# Designing an antibody Fv against a phage tail assembly protein

A glutamate in a loop of the target, a phage tail assembly protein from Bacillota, meets both chains of the starting antibody Fv. All structures and effects on binding here are a prediction model's presumably sensible guesses, not measurements.

Target sequence: MPDADTTEVKHEVQIINPNNILHLSKPLRNGNEELIFDWDKITGYNLIACERAAKKKDPSIMVPSLSQSYQAMVAGLAANVRYDDICGMGARDFSAACLMAQNFLLGNAET

Starting design: VH: QVQLVQSGAEVKKPGASVKVSCKASGYTFTGYLIHWVRQAPGQGLEWIGKIVTDNGYTHFNQKFEDRATLTVDRSTSTVYMELSSLRSEDTAVYYCAKSYKSGFTYWGQGTTVTVSS VL: DIQMTQSPSSLSASVGDRVTITCRTSGNVYGRIAWYQQKPGKAPKLLIYNANSLADAVPSRFSGSGSGTDYTLTISSLQPEDFATYYCQHKLNNLVTFGGGTKVEIK

Modelled complex:
Amino acid sequence: MPDADTTEVKHEVQIINPNNILHLSKPLRNGNEELIFDWDKITGYNLIACERAAKKKDPSIMVPSLSQSYQAMVAGLAANVRYDDICGMGARDFSAACLMAQNFLLGNAET
Amino acid sequence: QVQLVQSGAEVKKPGASVKVSCKASGYTFTGYLIHWVRQAPGQGLEWIGKIVTDNGYTHFNQKFEDRATLTVDRSTSTVYMELSSLRSEDTAVYYCAKSYKSGFTYWGQGTTVTVSS
Amino acid sequence: DIQMTQSPSSLSASVGDRVTITCRTSGNVYGRIAWYQQKPGKAPKLLIYNANSLADAVPSRFSGSGSGTDYTLTISSLQPEDFATYYCQHKLNNLVTFGGGTKVEIK
Repeated sequence: MPDADTTEVKHEVQIINPNNILHLSKPLRNGNEELIFDWDKITGYNLIACERAAKKKDPSIMVPSLSQSYQAMVAGLAANVRYDDICGMGARDFSAACLMAQNFLLGNAET
Repeated sequence: QVQLVQSGAEVKKPGASVKVSCKASGYTFTGYLIHWVRQAPGQGLEWIGKIVTDNGYTHFNQKFEDRATLTVDRSTSTVYMELSSLRSEDTAVYYCAKSYKSGFTYWGQGTTVTVSS
Repeated sequence: DIQMTQSPSSLSASVGDRVTITCRTSGNVYGRIAWYQQKPGKAPKLLIYNANSLADAVPSRFSGSGSGTDYTLTISSLQPEDFATYYCQHKLNNLVTFGGGTKVEIK
């Protein structure tokens, strides 16, 4: 733990993670090791459909853009990955995917 | 220590099938990807396909889709690659490799398959 | 499918030379590029992953760079043990593709 992070400064080269790719810590069930989000393909019709689906599963949703269920549906659509496969990811990967969708929905990401 | 140990060399006639094993040790076997790559004499590396050891899901290079089969025996931590309808062009060294992050970090020693009349 | 063009296919160099090998892709691979070294009769060895991250126990003279569709492996000062064939690789969207290889020979 302390040895790796403190001693490798010279070869610390960052991969820039754009707002449209998530590197997974564990592969999806189909072997994919990353999610690639095509946010530009998402339409208002897509968001409305995701809202209906999310509310069907959880009628208590009041603010869809802050719901992880809704965020996971939008993330899944953008990455062409089934909702159940998004939900089946490890908790950190799932939370990261949801956060990226939230940033897209709320306009927080910069290009 | 992660190790991948492959079965021994094979000599086959055209039209036959070959089944190569890849036994994994030194880590938890489930939840990982095993890839198969071959290399014909004097040629480059060619990806054949992959298997998810957890559930047996497979995906192949289109070139091999009709002839290649990947299976897993979780009780022995072993993956098998079978290639049917062999041709002389299938003469190659066949490798298994474990995917980790964005690279194939661990490779088997290779299995030479020779297809000749 | 993403096609890969690796160049040059071979090169001759002397110990101490700086060597540059290029891999170009037909579409953006988002830095999902790995580089391998292979010596005759041996399995490939991972050098670089995620375009520019050095694999464990790989000498610091090896480095990777690039983005989008253009990626480069550099050996800053070639050593006798570096005469080998080098391959780039991407894996994206459930597919894996290797470049054609670059044979580095002694001049």

Numbering is sequential along each chain. Binder residues are marked VH or VL; unmarked residues are the target's.

That glutamate, E33, forms a salt bridge with VL K91 and a hydrogen bond with VH S99. VH lies against the loop from P27 to E33, while VL also reaches the strand residues I21, H23, E34 and I36. Each trial mutates the parent, the best design so far.

## Trial 1: VH N55S

Is VH N55S predicted to leave the target bound more firmly than the parent does?

Result: No, less firmly. The asparagine in CDR-H2 hydrogen-bonds to the backbone of R29. Serine may be too short to do so, but the variant's structure is too uncertain to tell. The parent stays.

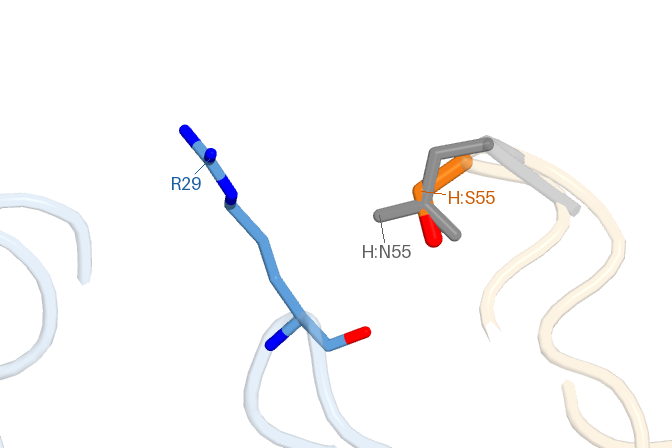
VH N55S laid onto the parent's pose near R29, with the old side chain gray, the new one orange and the target blue. Here and below, any dashes link polar atoms that lie close in one sampled model; the discussion ignores those that don't recur across predictions.

## Trial 2: VH N55D

How would you characterise the impact of VH N55D on the modelled bound state?

Result: It is destabilised. Aspartate matches asparagine in size but cannot donate a side-chain hydrogen bond, which the R29 backbone may require. No reliable placement is available to check this, and asparagine stays.

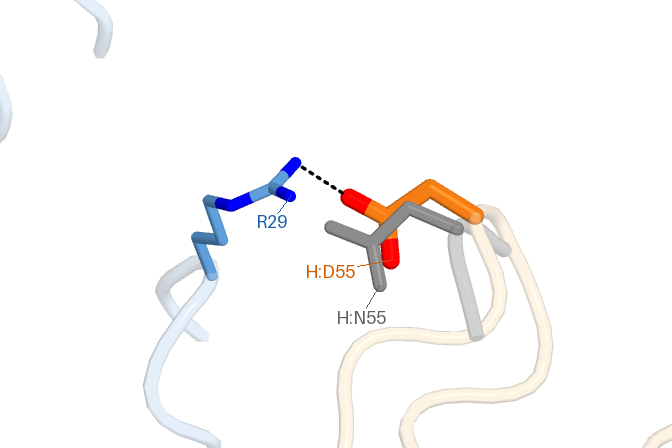
VH N55D beside R29.

## Trial 3: VH L33V

Good or bad for predicted binding: VH L33V?

Result: Good. Like leucine, valine at this CDR-H1 position rests against P27, G31 and E33. The binder shifts: VH K50 trades packing against G31 for a hydrogen bond to the N30 backbone, and VL R32 lets go of H23. A smaller nonpolar side chain may seat the loop better. This variant becomes the parent.

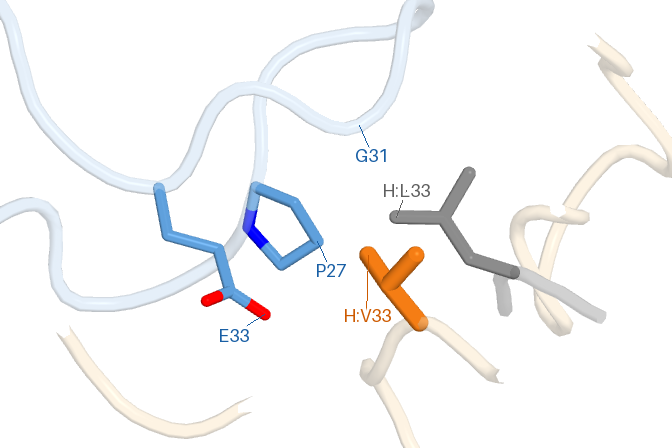
VH L33V with P27, G31 and E33.

## Trial 4: VH Y57G

Is predicted binding preserved, improved or reduced following VH Y57G?

Result: Roughly preserved. Tyrosine lies against N30, whereas glycine only grazes R29. As the binder moves, VH N55 loses its hydrogen bond and VH K50 regains packing against G31, perhaps in compensation. The mutation is not kept.

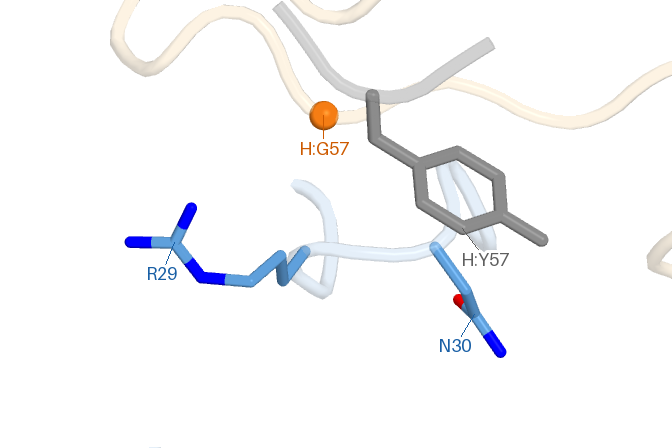
VH Y57G with R29 and N30.

## Trial 5: VH K101F

Which direction does the computed affinity move with VH K101F?

Result: Upward. The CDR-H3 lysine hardly reaches H23, E33 and E34, but phenylalanine settles against H23, whose ring plausibly suits an aromatic partner. In the shifted complex, VL L92 gains packing against I21 and E34, and VH K50 against G31. The VH K50 bond to N30 and the VL R32 salt bridge to E34 are lost. This variant becomes the parent.

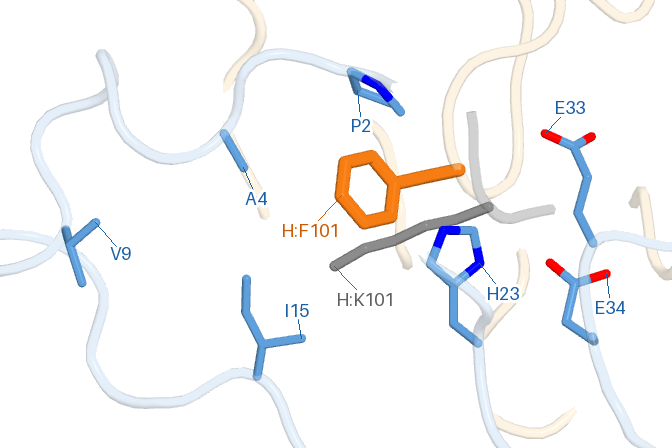
VH K101F with target residues including H23, E33 and E34.

## Trial 6: VH N55D

On this parent, does VH N55D enhance predicted binding?

Result: No, it reduces binding. The hydrogen bond to the R29 backbone disappears, consistent with a need for a donor. The binder shifts and gains contacts, including a salt bridge from VH K50 to E33 and a hydrogen bond from VH Y57 to the N30 backbone, but these apparently fall short. Asparagine stays.

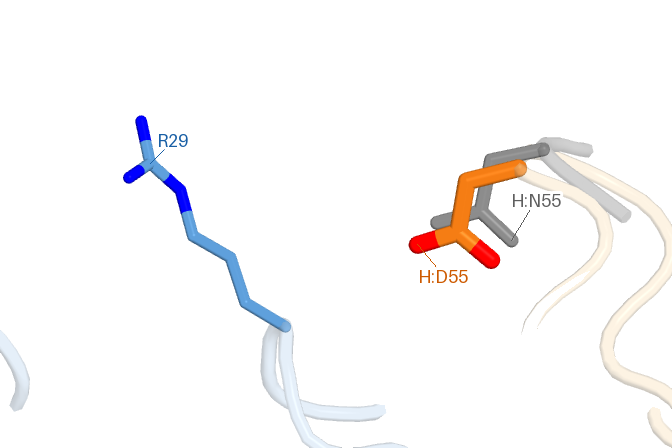
VH N55D near R29, with the parent laid onto the new pose.

## Trial 7: VH V52L

Is VH V52L expected to leave the target more firmly bound than the parent does?

Result: Yes, more firmly. Valine in CDR-H2 only skims R29, N30 and G31. With some repositioning of the binder, leucine fits against P27, R29 and G31, so its extra length probably fills space beside the loop. The mutation is carried forward.

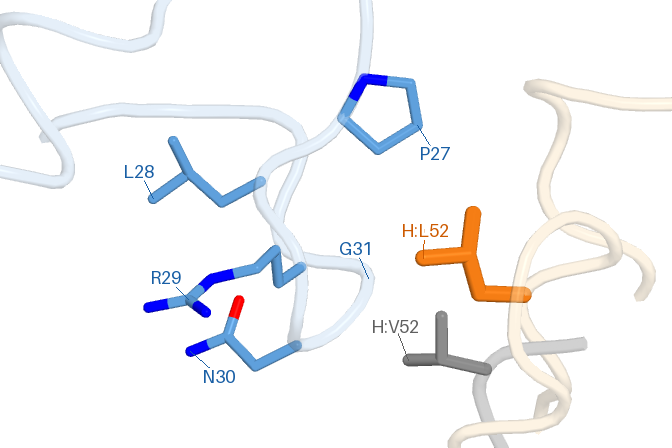
VH V52L with the target loop from P27 to G31.

## Trial 8: VL L92N

What does VL L92N do to the modelled bound state?

Result: It destabilises it. The CDR-L3 leucine covers I21, E34 and I36, while asparagine merely brushes E34. A polar amide is probably a poor match for two isoleucines. The binder moves, and VL N93 loses its backbone hydrogen bond to E34, although VH H35 gains a bond to E33. Leucine stays.

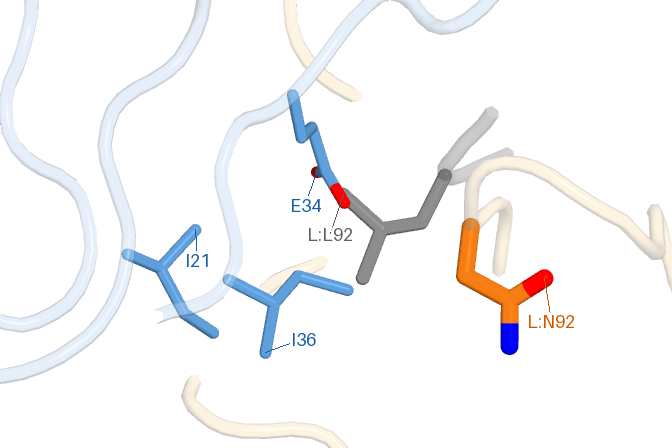
VL L92N with I21, E34 and I36.

## Trial 9: VH F101K

Good or bad for computed binding: VH F101K?

Result: Bad, by a large margin. In the current parent, phenylalanine nestles against K10, Q14 and H23. The restored lysine finds no lasting contact, though VH S102 hydrogen-bonds to H23 in the shifted complex. The ring appears to be an anchor, and it stays.

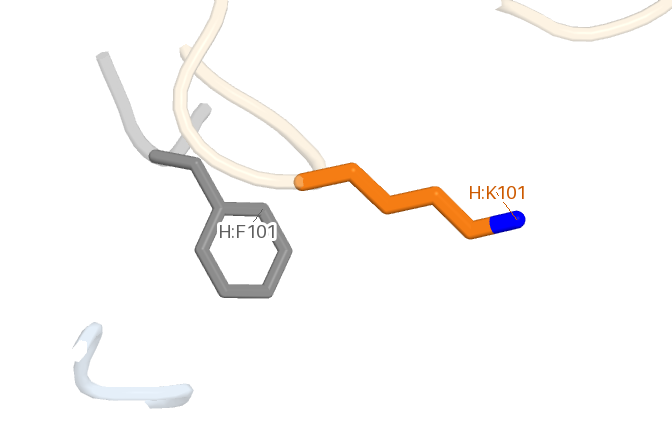
VH F101K, with the parent laid onto the new pose and no target residue near enough to draw.

## Trial 10: VL N93E

Is modelled binding preserved, improved or reduced following VL N93E?

Result: Reduced. Asparagine lies against N32 and E34 and hydrogen-bonds to the backbone of E33 and E34. Glutamate keeps only the bond from its own backbone to E34, and leans on I36. As the binder shifts, VL Y30 gains contact with I36 and VL L92 loses I21. A longer, acidic side chain probably cannot replace the amide beside two target glutamates. The parent stays.

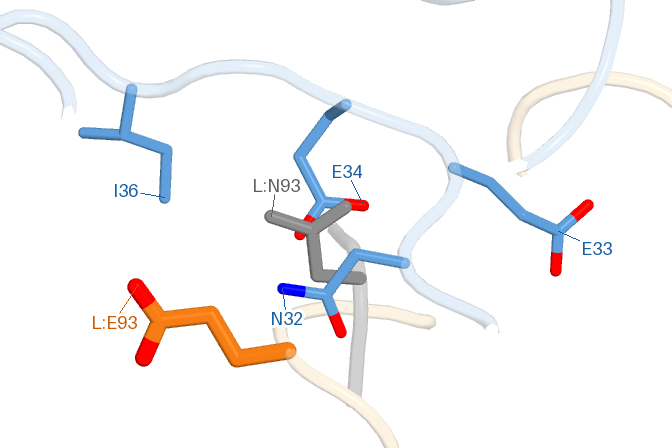
VL N93E with N32, E33, E34 and I36.

## Trial 11: VH V33T

Which way does the predicted affinity move with VH V33T?

Result: Downward. Threonine replaces one of valine's methyl groups with a hydroxyl. It still touches G31 and adds a hydrogen bond to E33, but gives up packing against P27 and E33. Nonpolar contact seems worth more here than the new bond, and valine stays.

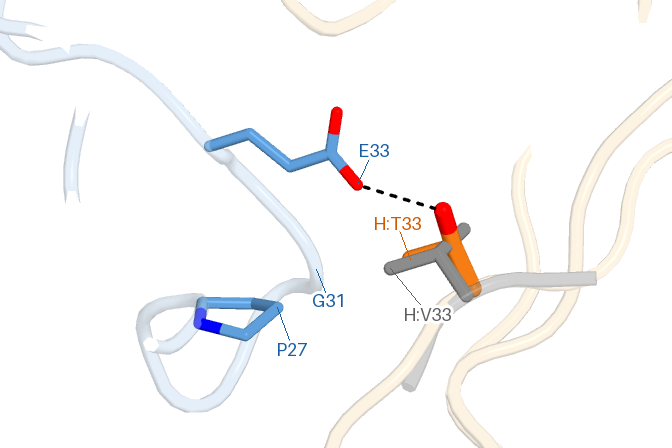
VH V33T with P27, G31 and E33.

## Trial 12: VH G26K

Does the VH G26K variant enhance computed binding?

Result: No, binding is essentially unaltered. Neither glycine nor lysine makes persistent contact with the target from this CDR-H1 position, which probably explains the indifference. The parent stays.

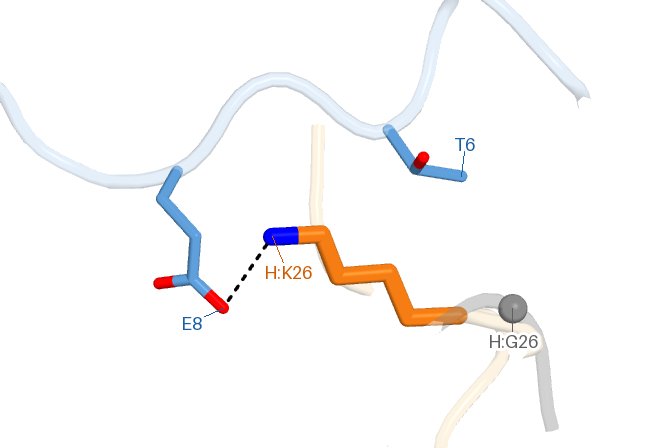
VH G26K with T6 and E8.

## Trial 13: VH Y32L

Does VH Y32L leave the target bound more firmly in the prediction?

Result: No, about as firmly. Tyrosine only grazes K26, and leucine has no consistent partner after the binder shifts, so there seems little to lose. Tyrosine stays.

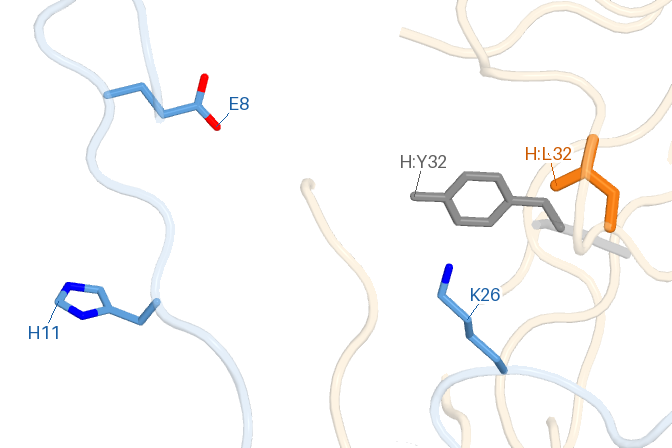
VH Y32L with E8, H11 and K26.

## Trial 14: VH Y57F

How would you describe the effect of VH Y57F on the computed bound state?

Result: It is practically unaltered. Despite a shift in the complex, either ring lies against N30, suggesting that the hydroxyl is dispensable. The mutation is not kept.

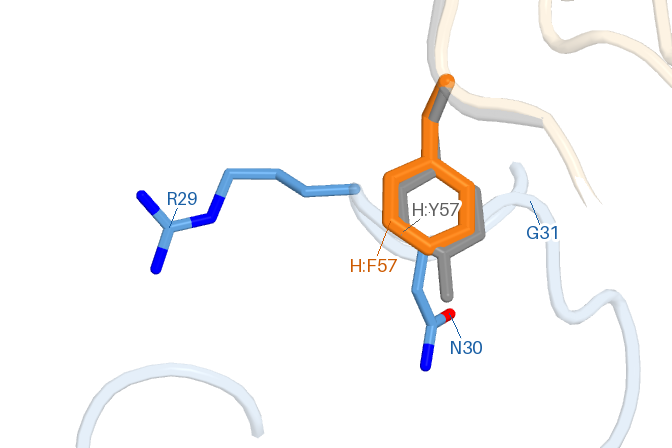
VH Y57F with R29, N30 and G31, the parent laid onto the new pose.

## Trial 15: VH Y32F

Good or bad for predicted binding: VH Y32F?

Result: Neither. The binder moves and the faint touch on K26 fades, with no stable contact replacing it. As with leucine, this suggests a peripheral position. The parent stays.

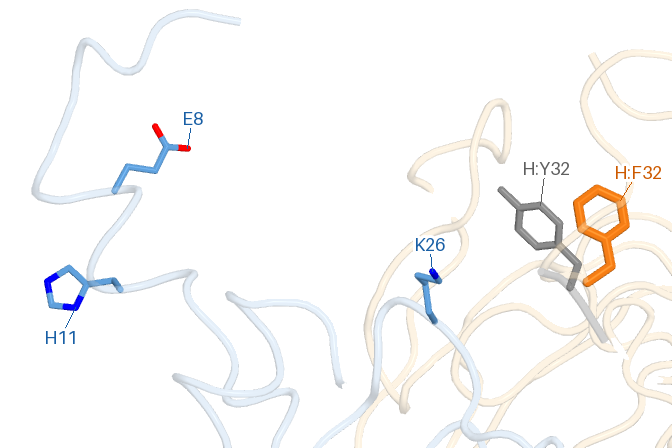
VH Y32F with E8, H11 and K26.

## Trial 16: VH F101V

Is binding expected to be preserved, improved or reduced following VH F101V?

Result: Reduced. Valine loses K10 and Q14 and scarcely reaches H23. The shifted binder adds a hydrogen bond from VH H35 to E33 and a salt bridge from VL K91 to E34. Being nonpolar seems insufficient here without the ring's reach and breadth. Phenylalanine stays.

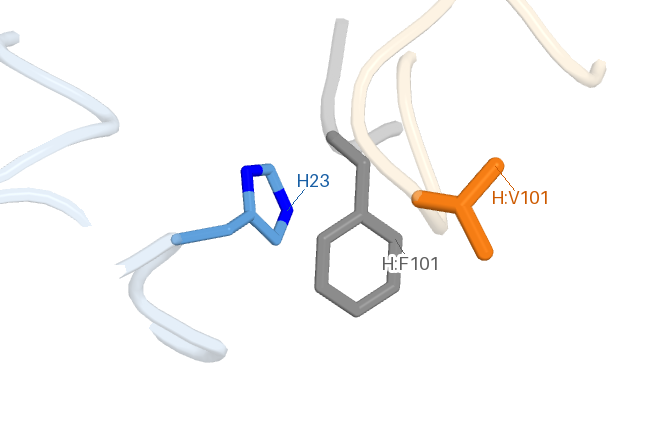
VH F101V near H23, with the parent laid onto the new pose.

## Trial 17: VL D56F

Which direction does the modelled affinity move with VL D56F?

Result: It stays about where it was. The CDR-L2 aspartate forms a salt bridge with K10; after a shift, phenylalanine just brushes H11. The contacts do not explain why losing the bridge costs so little. The parent stays.

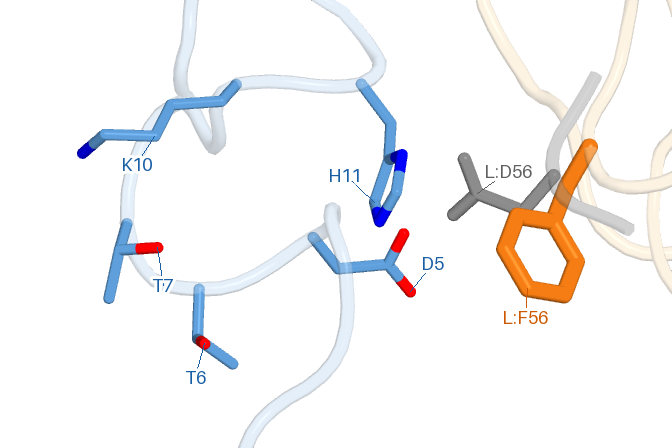
VL D56F with target residues including K10 and H11.

## The final design

The best design is VH L33V + VH V52L + VH K101F. It is predicted to bind far better than the start, with moderate confidence in the modelled interface.

Final sequence: VH: QVQLVQSGAEVKKPGASVKVSCKASGYTFTGYVIHWVRQAPGQGLEWIGKILTDNGYTHFNQKFEDRATLTVDRSTSTVYMELSSLRSEDTAVYYCAKSYFSGFTYWGQGTTVTVSS VL: DIQMTQSPSSLSASVGDRVTITCRTSGNVYGRIAWYQQKPGKAPKLLIYNANSLADAVPSRFSGSGSGTDYTLTISSLQPEDFATYYCQHKLNNLVTFGGGTKVEIK

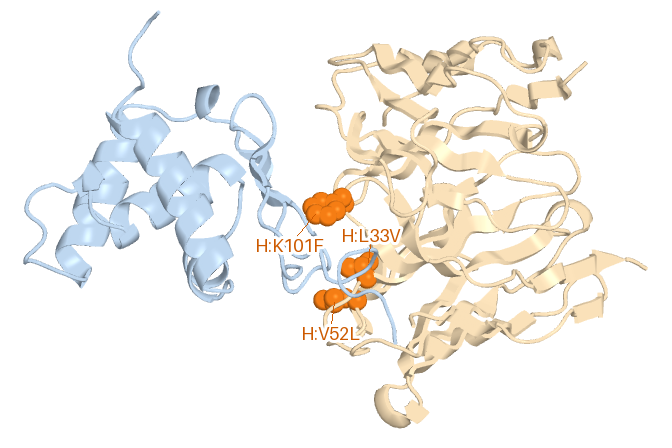
The final complex, with the target pale blue, the binder pale orange and the mutated side chains as orange spheres.

## What this target wants

The predictions favor nonpolar side chains sized to their sites: an aromatic ring at VH 101 against K10, Q14 and H23, and compact VH V33 with longer VH L52 against the loop around P27 and G31. VL L92 supplies similar cover for I21 and I36.

They also favor the amides of VH N55 and VL N93, which hydrogen-bond to the target backbone. VH S99 and VL K91 still hold E33, though neither is tested by mutation. VH 26, VH 32, VH 57 and VL 56 tolerate the replacements tried.

The predictions argue against lysine or a small side chain at VH 101, polar replacements at VH 33 and VL 92, serine or aspartate at VH 55, and glutamate at VL 93. An extra hydrogen bond or salt bridge is no assurance of better predicted binding when packing is lost along the way.